# Mutating a minibinder against a Bacillota serine hydroxymethyltransferase

Target sequence (serine hydroxymethyltransferase, possibly a single domain): MKLTKNQEELLNLIYQVVLEQTVSPKEREYFIDAKKRIELGKNFDSEMSELLKELMYIPNSPVVNQFTEEARKRMLVGPSTGGTTHGFSNYQTKK

Starting minibinder, 91 residues: MSLKEKIEDLASSIRNVVLLFAEDMEEFEELYEKLKKAKSKKEVKKVLKEMMELEKEIVEDLPEERKRLSAAKMEQIEENFDEVMEELENQ

Folding the sequences together gives this model.
């Protein structure tokens, strides 16, 4: 399975979260499940969205909060956010 | 941190590596029960060595990429193991 650089970096962060002793058993379970599914070829964005949703319903350790913040930042930066046209453009040279 | 707490932290950190990479936890959980029941420093040292061997066997079989992701944590675990073993010898 081929992941983007951003996706690979997030997967690496998942590894780090699982290895942190301060992470709760439930947090660790969710991260392990997400990691396994991604590595089996499941859709990365879908698995990340599910992981973040599950984490909303349990207390989050500081390491998990840092992960969540980074994951949301990377998922919000997509191609569609860069396609917004501003209020004027030079249509004389367009196309 | 007490020696007892250091032993528990070491075993917990090894457990997380096993949990991340192993198919099941049965072998590690047996070692953990032996650690709880250990009655001497000699028994504690033996079980901790077996835990380290199990963890190394699991990691040794991983693809190189996976080994690299865990390398810093494995180094930390080994340093903590050496510290615990030294303290057990001095006590």
């Amino acid at each position: 399975m081929k992941l983007t650089k951003n996706q690979e970096e997030l997967l690496n962060l998942i590894y780090q979260v699982v290895l942190e002793q301060t992470v709760s058993p439930k947090e660790r379970e969710y991260f392990i499940d997400a990691k396994k599914r991604i590595e089996l070829g499941k859709n990365f964005d879908s698995e990340m969205s599910e992981l973040l949703k599950e984490l909303m319903y349990i207390p989050n350790s500081p390491v998990v909060n840092q992960f969540t913040e980074e994951a949301r930042k990377r998922m919000l930066v997509g191609p569609s956010t860069g396609g917004t046209t501003h209020g004027f453009s030079n249509y004389q040279t367009k196309k | 941190m007490s020696l007892k707490e250091k032993i528990e932290d070491l075993a917990s950190s090894i457990r997380n590596v096993v949990l991340l990479f192993a198919e099941d936890m049965e072998e590690f959980e047996e070692l953990y029960e032996k650690l709880k029941k250990a009655k001497s420093k000699k028994e504690v040292k033996k079980v901790l060595k077996e835990m380290m061997e199990l963890e190394k066997e699991i990691v040794e079989d991983l693809p190189e990429e996976r080994k690299r992701l865990s390398a810093a944590k494995m180094e930390q675990i080994e340093e903590n193991f050496d510290e615990v073993m030294e303290e057990l010898e001095n006590q």

The site was a mostly helical surface around target Y15 and L19, which the binder met with helices 1 and 4. From helix 1, binder L20 lay among target Y15, V18, L19 and K35, while binder N16 and D9 hydrogen-bonded to target R28 and Q21, respectively. From helix 4, binder R66 reached target Y15 and E39, binder L69 rested on target N12 and Y15, and binder K73 leaned on target L19.

All structures and binding effects described here were computed and, however plausible, have not been measured. Every mutation was made in the binder, and each variant was built on and compared with the reference, meaning the best design up to that point.

## 1. N16Y

N16Y was predicted to be harmful. In helix 1, binder N16 had hydrogen-bonded to target R28 and packed against it, whereas the tyrosine variant could not be placed reliably on the target. A small amide is a good acceptor for arginine, and the much larger ring probably could not reproduce that geometry.

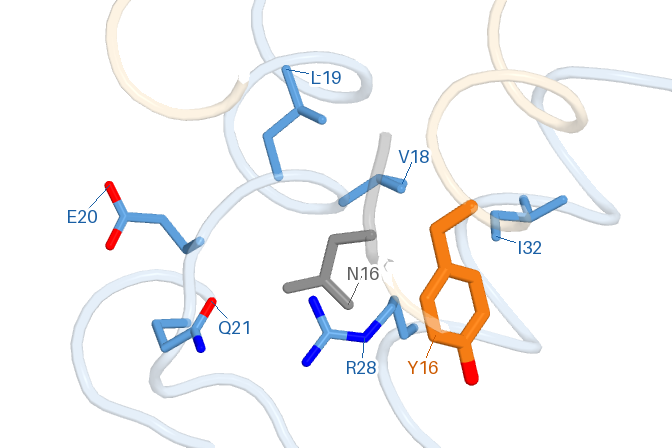
N16Y, with the old side chain in gray, the new one in orange, and target V18, L19, E20, Q21, R28 and I32 in blue. Throughout, dashed lines are the polar contacts of just the one model drawn; some don't hold up in repeat predictions, and the text doesn't count them.

## 2. N16I+L19Q+L20I+L69S

N16I+L19Q+L20I+L69S underperformed in silico. The variant had no dependable bound arrangement. It removed the amide facing target R28, reshaped the leucine beside target Y15 and V18, and put polar groups where leucines had covered target I32 and N12. Any of these could have contributed.

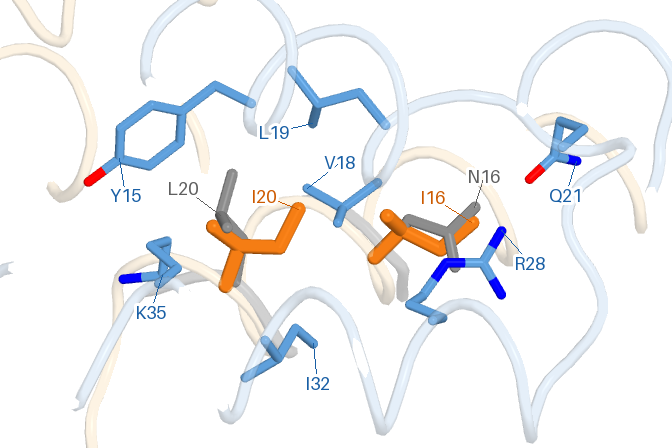
L20I and N16I near target Y15, V18, L19, R28, I32 and K35.

## 3. S70V

S70V gave a large predicted gain and was carried forward. This helix 4 residue only grazed target L19, both as serine and as valine, so the contacts did not explain the size of the effect. Later models showed the valine against target Y15 or L19, suggesting that a compact nonpolar group suited this hydrophobic patch better than a hydroxyl.

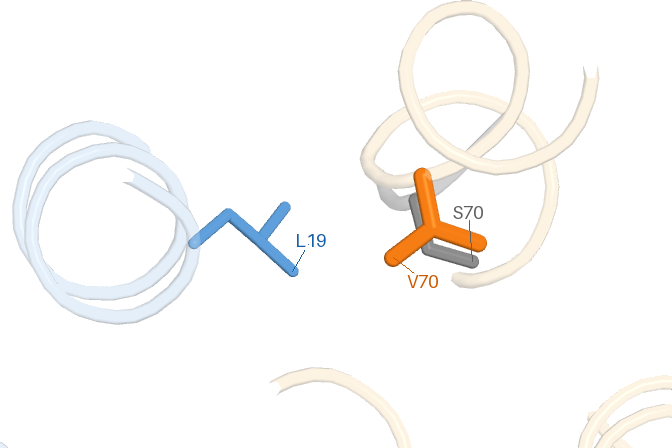
S70V beside target L19.

## 4. L69Y

The L69Y variant was a better predicted binder and became the reference. On helix 4, the leucine had lain against target N12 and Y15, with a backbone hydrogen bond to target Q16. Tyrosine kept these, extended to target L11, and hydrogen-bonded to the side chain and backbone of target E8. That glutamate also gained a salt bridge with binder R66, although it now lay near the like charge of binder E65. The ring's broader coverage plausibly helped.

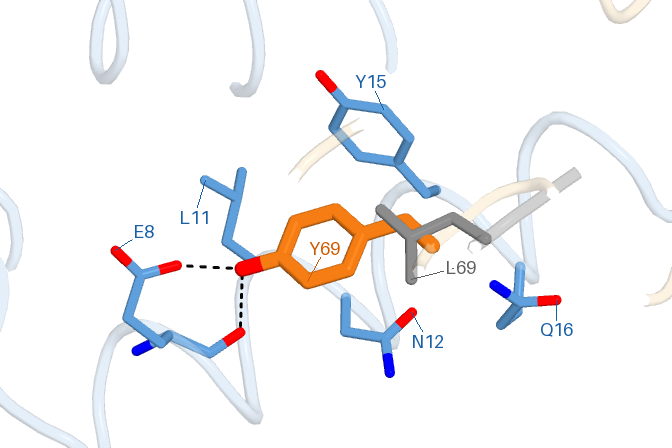
L69Y among target E8, L11, N12, Y15 and Q16.

## 5. L20D+F21Q+Y69D+V70Q

L20D+F21Q+Y69D+V70Q was expected to be a far weaker binder. Each replaced residue had touched target Y15, and without them no convincing complex emerged. Burying acids and amides against a nonpolar surface strips them of water with little in return, a likely cause that could not be pinned on any single mutation.

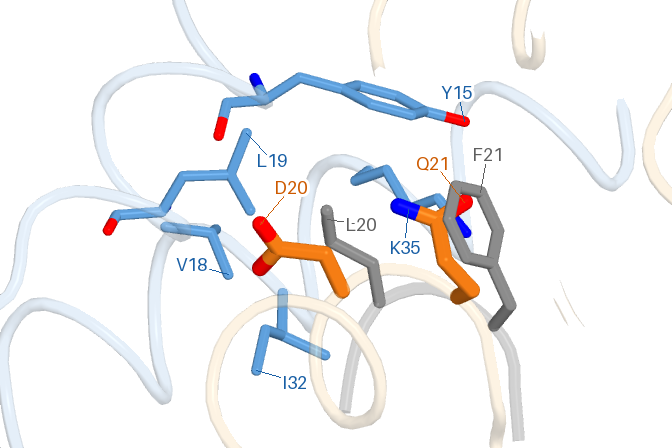
L20D and F21Q, laid onto the earlier design's pose, with target Y15, V18, L19, I32 and K35.

## 6. S13D

S13D was predicted to be harmless but no improvement, so the reference stayed. In helix 1, serine had only brushed target Q21, whereas aspartate packed against it and formed a hydrogen bond. Binder D9 meanwhile lost its side-chain hydrogen bond to the same glutamine, so the mutation may simply have exchanged partners.

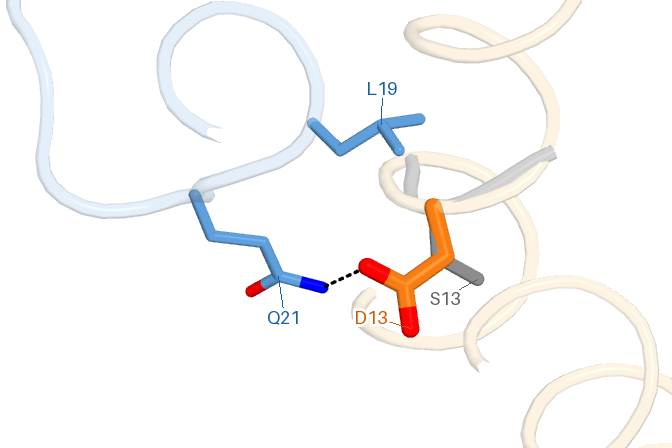
S13D next to target L19 and Q21.

## 7. V59L

V59L left predicted binding essentially unchanged and was not kept. Neither residue made lasting contact with the target from this helix 3 position, and the binder apparently accommodated the slightly larger aliphatic group.

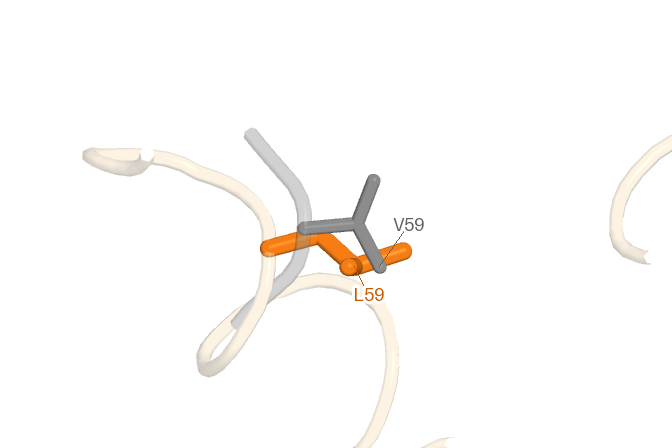
V59L, with no target residue close enough to be drawn.

## 8. L19P

L19P caused a large predicted loss. Binder L19 had rested on target I32, and the proline variant found no reliable placement. Proline lacks the backbone NH needed for helical hydrogen bonding, so it probably distorted helix 1 close to binder N16 and L20, besides giving up the leucine's own packing.

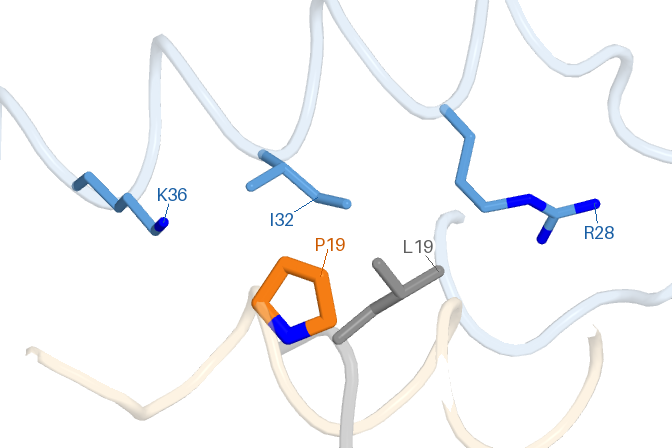
Binder L19P facing target R28, I32 and K36.

## 9. V70M

V70M made a much poorer predicted binder. Valine had packed against target Y15 in the reference, but methionine lay on target L19. Binder K73 gained a hydrogen bond to the backbone of that leucine, while target E8 lost its salt bridge to binder R66 and its hydrogen bonds to binder Y69. The longer side chain may have shifted how helix 4 sat on the target.

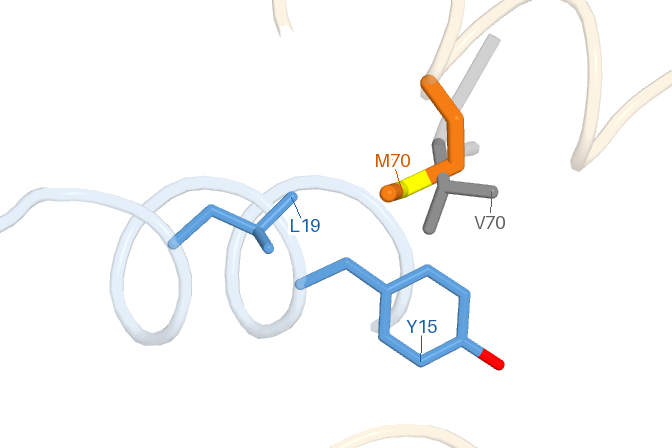
V70M with target Y15 and L19.

## 10. K73L

K73L was predicted to be very harmful. The helix 4 lysine had lain against target L19, and with leucine the binding mode became uncertain. That contact alone did not explain the result, since leucine is also suited to nonpolar packing. Lysine's flexible reach, ending in a charge that can stay in water, may have mattered.

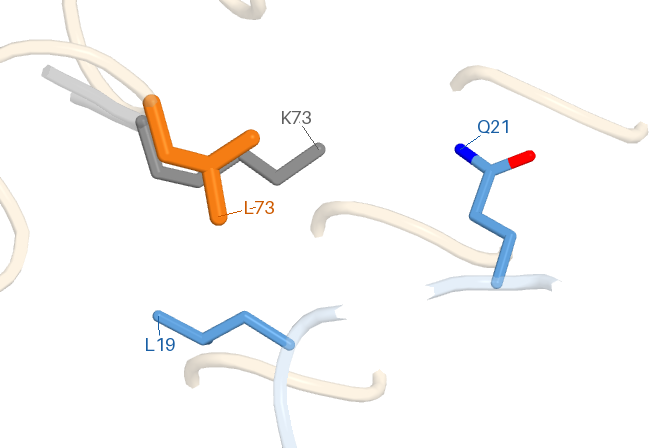
K73L near target L19 and Q21.

## 11. Y69Q

Y69Q underperformed by a wide margin in silico. Glutamine retained the packing on target N12 and Y15 and the backbone bond to target Q16, and it added a hydrogen bond to target N12. It no longer reached target E8 or L11, however. The new polar contact apparently could not replace the reach and surface of an aromatic ring.

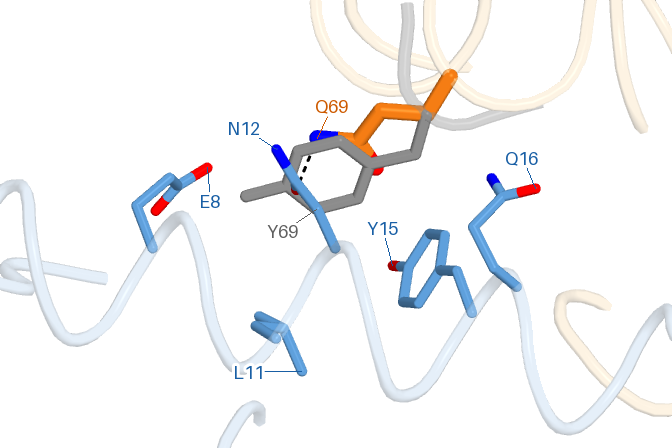
Y69Q against target E8, L11, N12, Y15 and Q16.

## 12. E65R

E65R was neutral in silico and was not adopted. On helix 4, it replaced a like-charge approach to target E8 with packing and a salt bridge. In turn, binder R66 lost its salt bridge and binder Y69 its hydrogen bond to the side chain of that glutamate. These changes may have cancelled out, or polar contacts with target E8 may have counted for little.

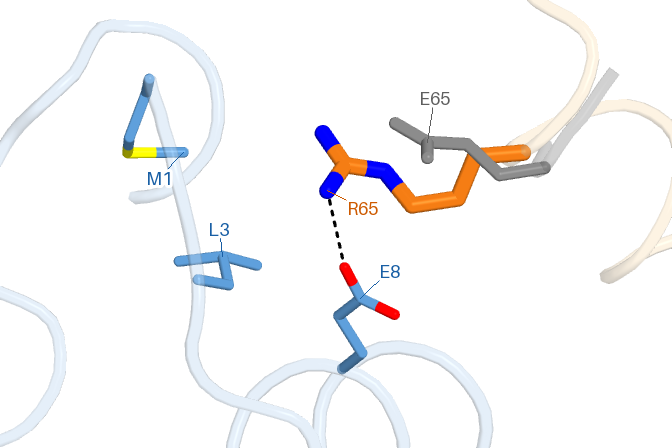
E65R alongside target M1, L3 and E8.

## 13. V70P

With V70P, the design was expected to be a much weaker binder. Proline still touched target Y15, as valine had, but binder R66 lost its packing there and its salt bridge to target E8. Binder Y69 also lost its bond to the side chain of target E8. A distortion of helix 4 would account for this disturbance of the neighbours.

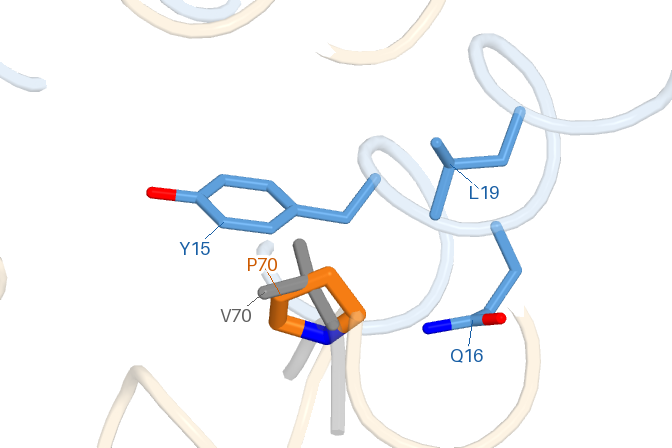
V70P beside target Y15, Q16 and L19.

## 14. L20F

A large predicted loss followed L20F. Binder L20 had nestled among target Y15, V18, L19 and K35, with its backbone hydrogen-bonded to that lysine. The phenylalanine variant yielded no trustworthy complex. Hydrophobicity alone seemed insufficient here, as the rigid ring was probably too bulky for the space.

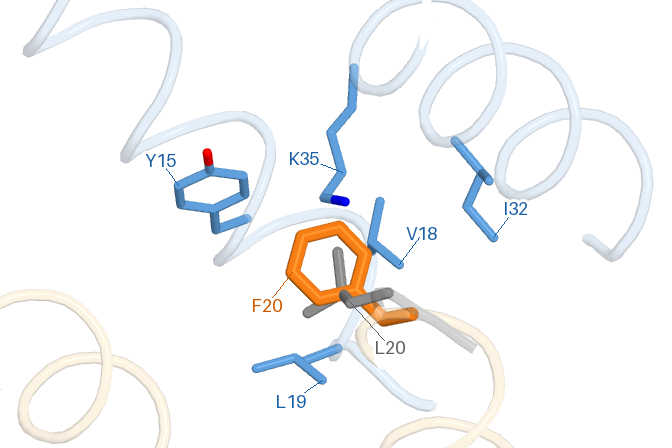
L20F amid target Y15, V18, L19, I32 and K35.

## 15. D9N+K49R+Y69L+V70S

D9N+K49R+Y69L+V70S was a far poorer predicted binder. Binder L69 touched only target N12, and binder S70 made no stable contact, so both positions let go of target Y15. Binder N9 kept only the backbone bond to target Q21, binder L19 gained packing on target R28, and position 49 in helix 3 stayed off the interface. Undoing the earlier gains at 69 and 70 was the likeliest cause, although the mutations were not separated.

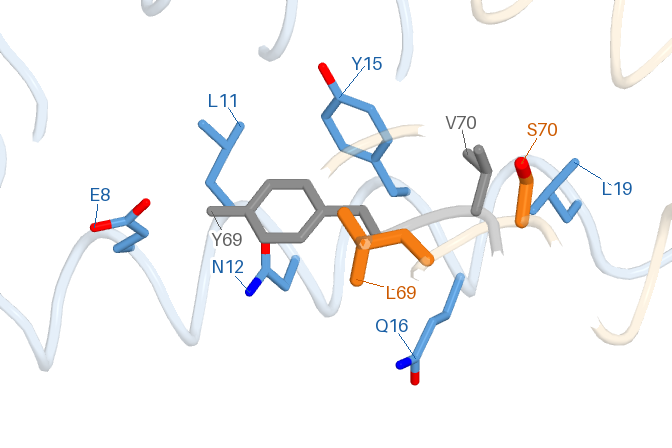
Y69L and V70S with target E8, L11, N12, Y15, Q16 and L19.

## 16. M1P+D9S+S13D+Y69W

M1P+D9S+S13D+Y69W outperformed the reference in silico, and all four mutations were carried forward. Binder W69 spread across target E8, L11, N12 and Y15 and kept the backbone bond to target Q16. The tyrosine's hydrogen bonds to target E8 disappeared, as did the salt bridge from binder R66 to that residue.

On helix 1, binder S9 bonded to target Q21 through backbone and side chain, as aspartate had, while binder D13 added packing and a hydrogen bond there. Binder P1, in the terminal loop, made no steady contact. The broader ring and the fuller engagement of target Q21 were both plausible contributors, but neither was isolated, and S13D alone had been neutral.

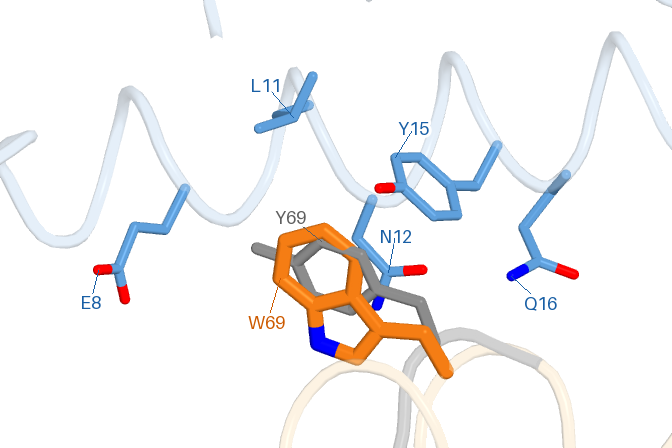
Y69W over target E8, L11, N12, Y15 and Q16.

## 17. L20I

L20I was expected to give a weaker binder. Like leucine in this reference, isoleucine packed against target Y15, V18 and L19 and made the backbone bond to target K35, so the contacts did not explain the loss. Branching closer to the backbone may have fitted the site or the helix less well.

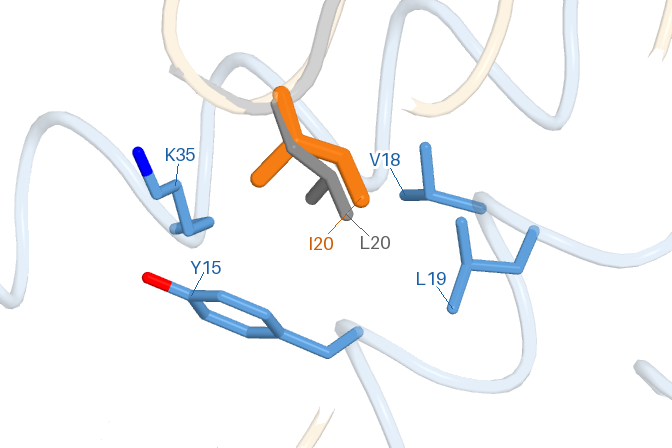
L20I among target Y15, V18, L19 and K35.

## 18. Q91N

Q91N brought neither a predicted gain nor a loss, and the reference was retained. The binder's last residue sat in a loop without persistent target contact in either form, so shortening its side chain presumably had little to disturb.

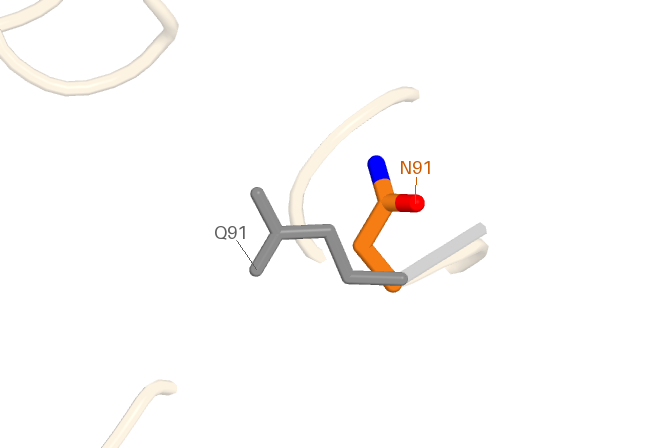
Q91N, with no target residue near enough to appear.

## 19. S9N+I58V+W69R+V70T

S9N+I58V+W69R+V70T was predicted to be harmful. Binder R69 kept the packing on target L11, N12 and Y15, and formed a salt bridge with target E8 and a hydrogen bond to its backbone. Binder T70 touched target Y15, whereas valine had touched target L19. Binder R66 lost its hydrogen bond and packing with target Y15 and settled against target E39.

In helix 1, binder N9 traded a side-chain hydrogen bond to target Q21 for packing, and binder N16 gained contact with target L19. Position 58 in helix 3 remained off the interface. Poorer coverage of target Y15 may have outweighed the new charge pair, but no single mutation could be blamed.

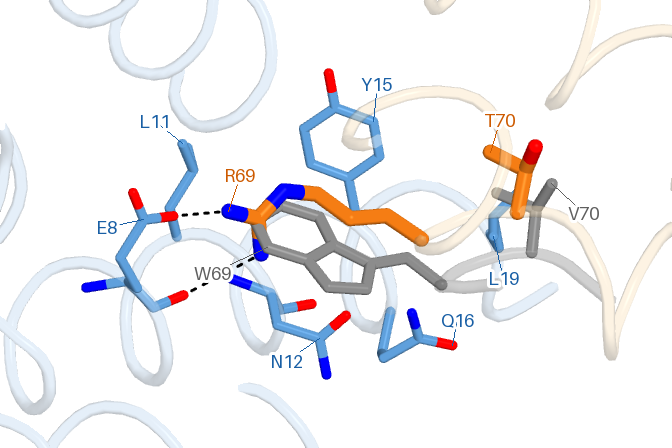
W69R and V70T facing target E8, L11, N12, Y15, Q16 and L19.

## The final design

The best design was variant 16, which differed from the start by M1P+D9S+S13D+L69W+S70V. It was a far better predicted binder than the starting design, and its interface was modelled with confidence.

Final sequence: PSLKEKIESLASDIRNVVLLFAEDMEEFEELYEKLKKAKSKKEVKKVLKEMMELEKEIVEDLPEERKRWVAAKMEQIEENFDEVMEELENQ

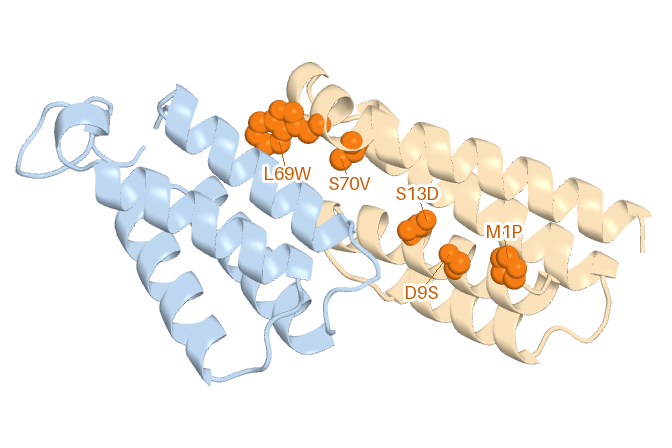
The whole final complex, with the target in pale blue, the binder in pale orange and the side chains that differ from the start as orange spheres.

## What the target wants from a binder

The predictions favored closely fitted nonpolar packing around target Y15 and L19. On binder helix 4, this meant a compact valine at 70 and a large aromatic at 69 that reached target E8 and L11. Tyrosine helped there on its own, and tryptophan was part of the best combination. Lysine was preferred to leucine at binder 73. Binder R66, which was never mutated, linked target Y15 and E39.

On binder helix 1, the predictions favored leucine at 20 over isoleucine or phenylalanine, and a small amide at 16 for target R28. Binder L19 and F21 covered target I32 and Y15, respectively, while binder S9 and D13 offered short hydrogen-bonding side chains to target Q21.

The models argued against proline in either interface helix, extra bulk at binder 16, 20 or 70, and polar replacements for the hydrophobic residues around target Y15. Conservative mutations away from the interface made no appreciable difference, and neither did a new hydrogen bond or salt bridge that displaced an existing one.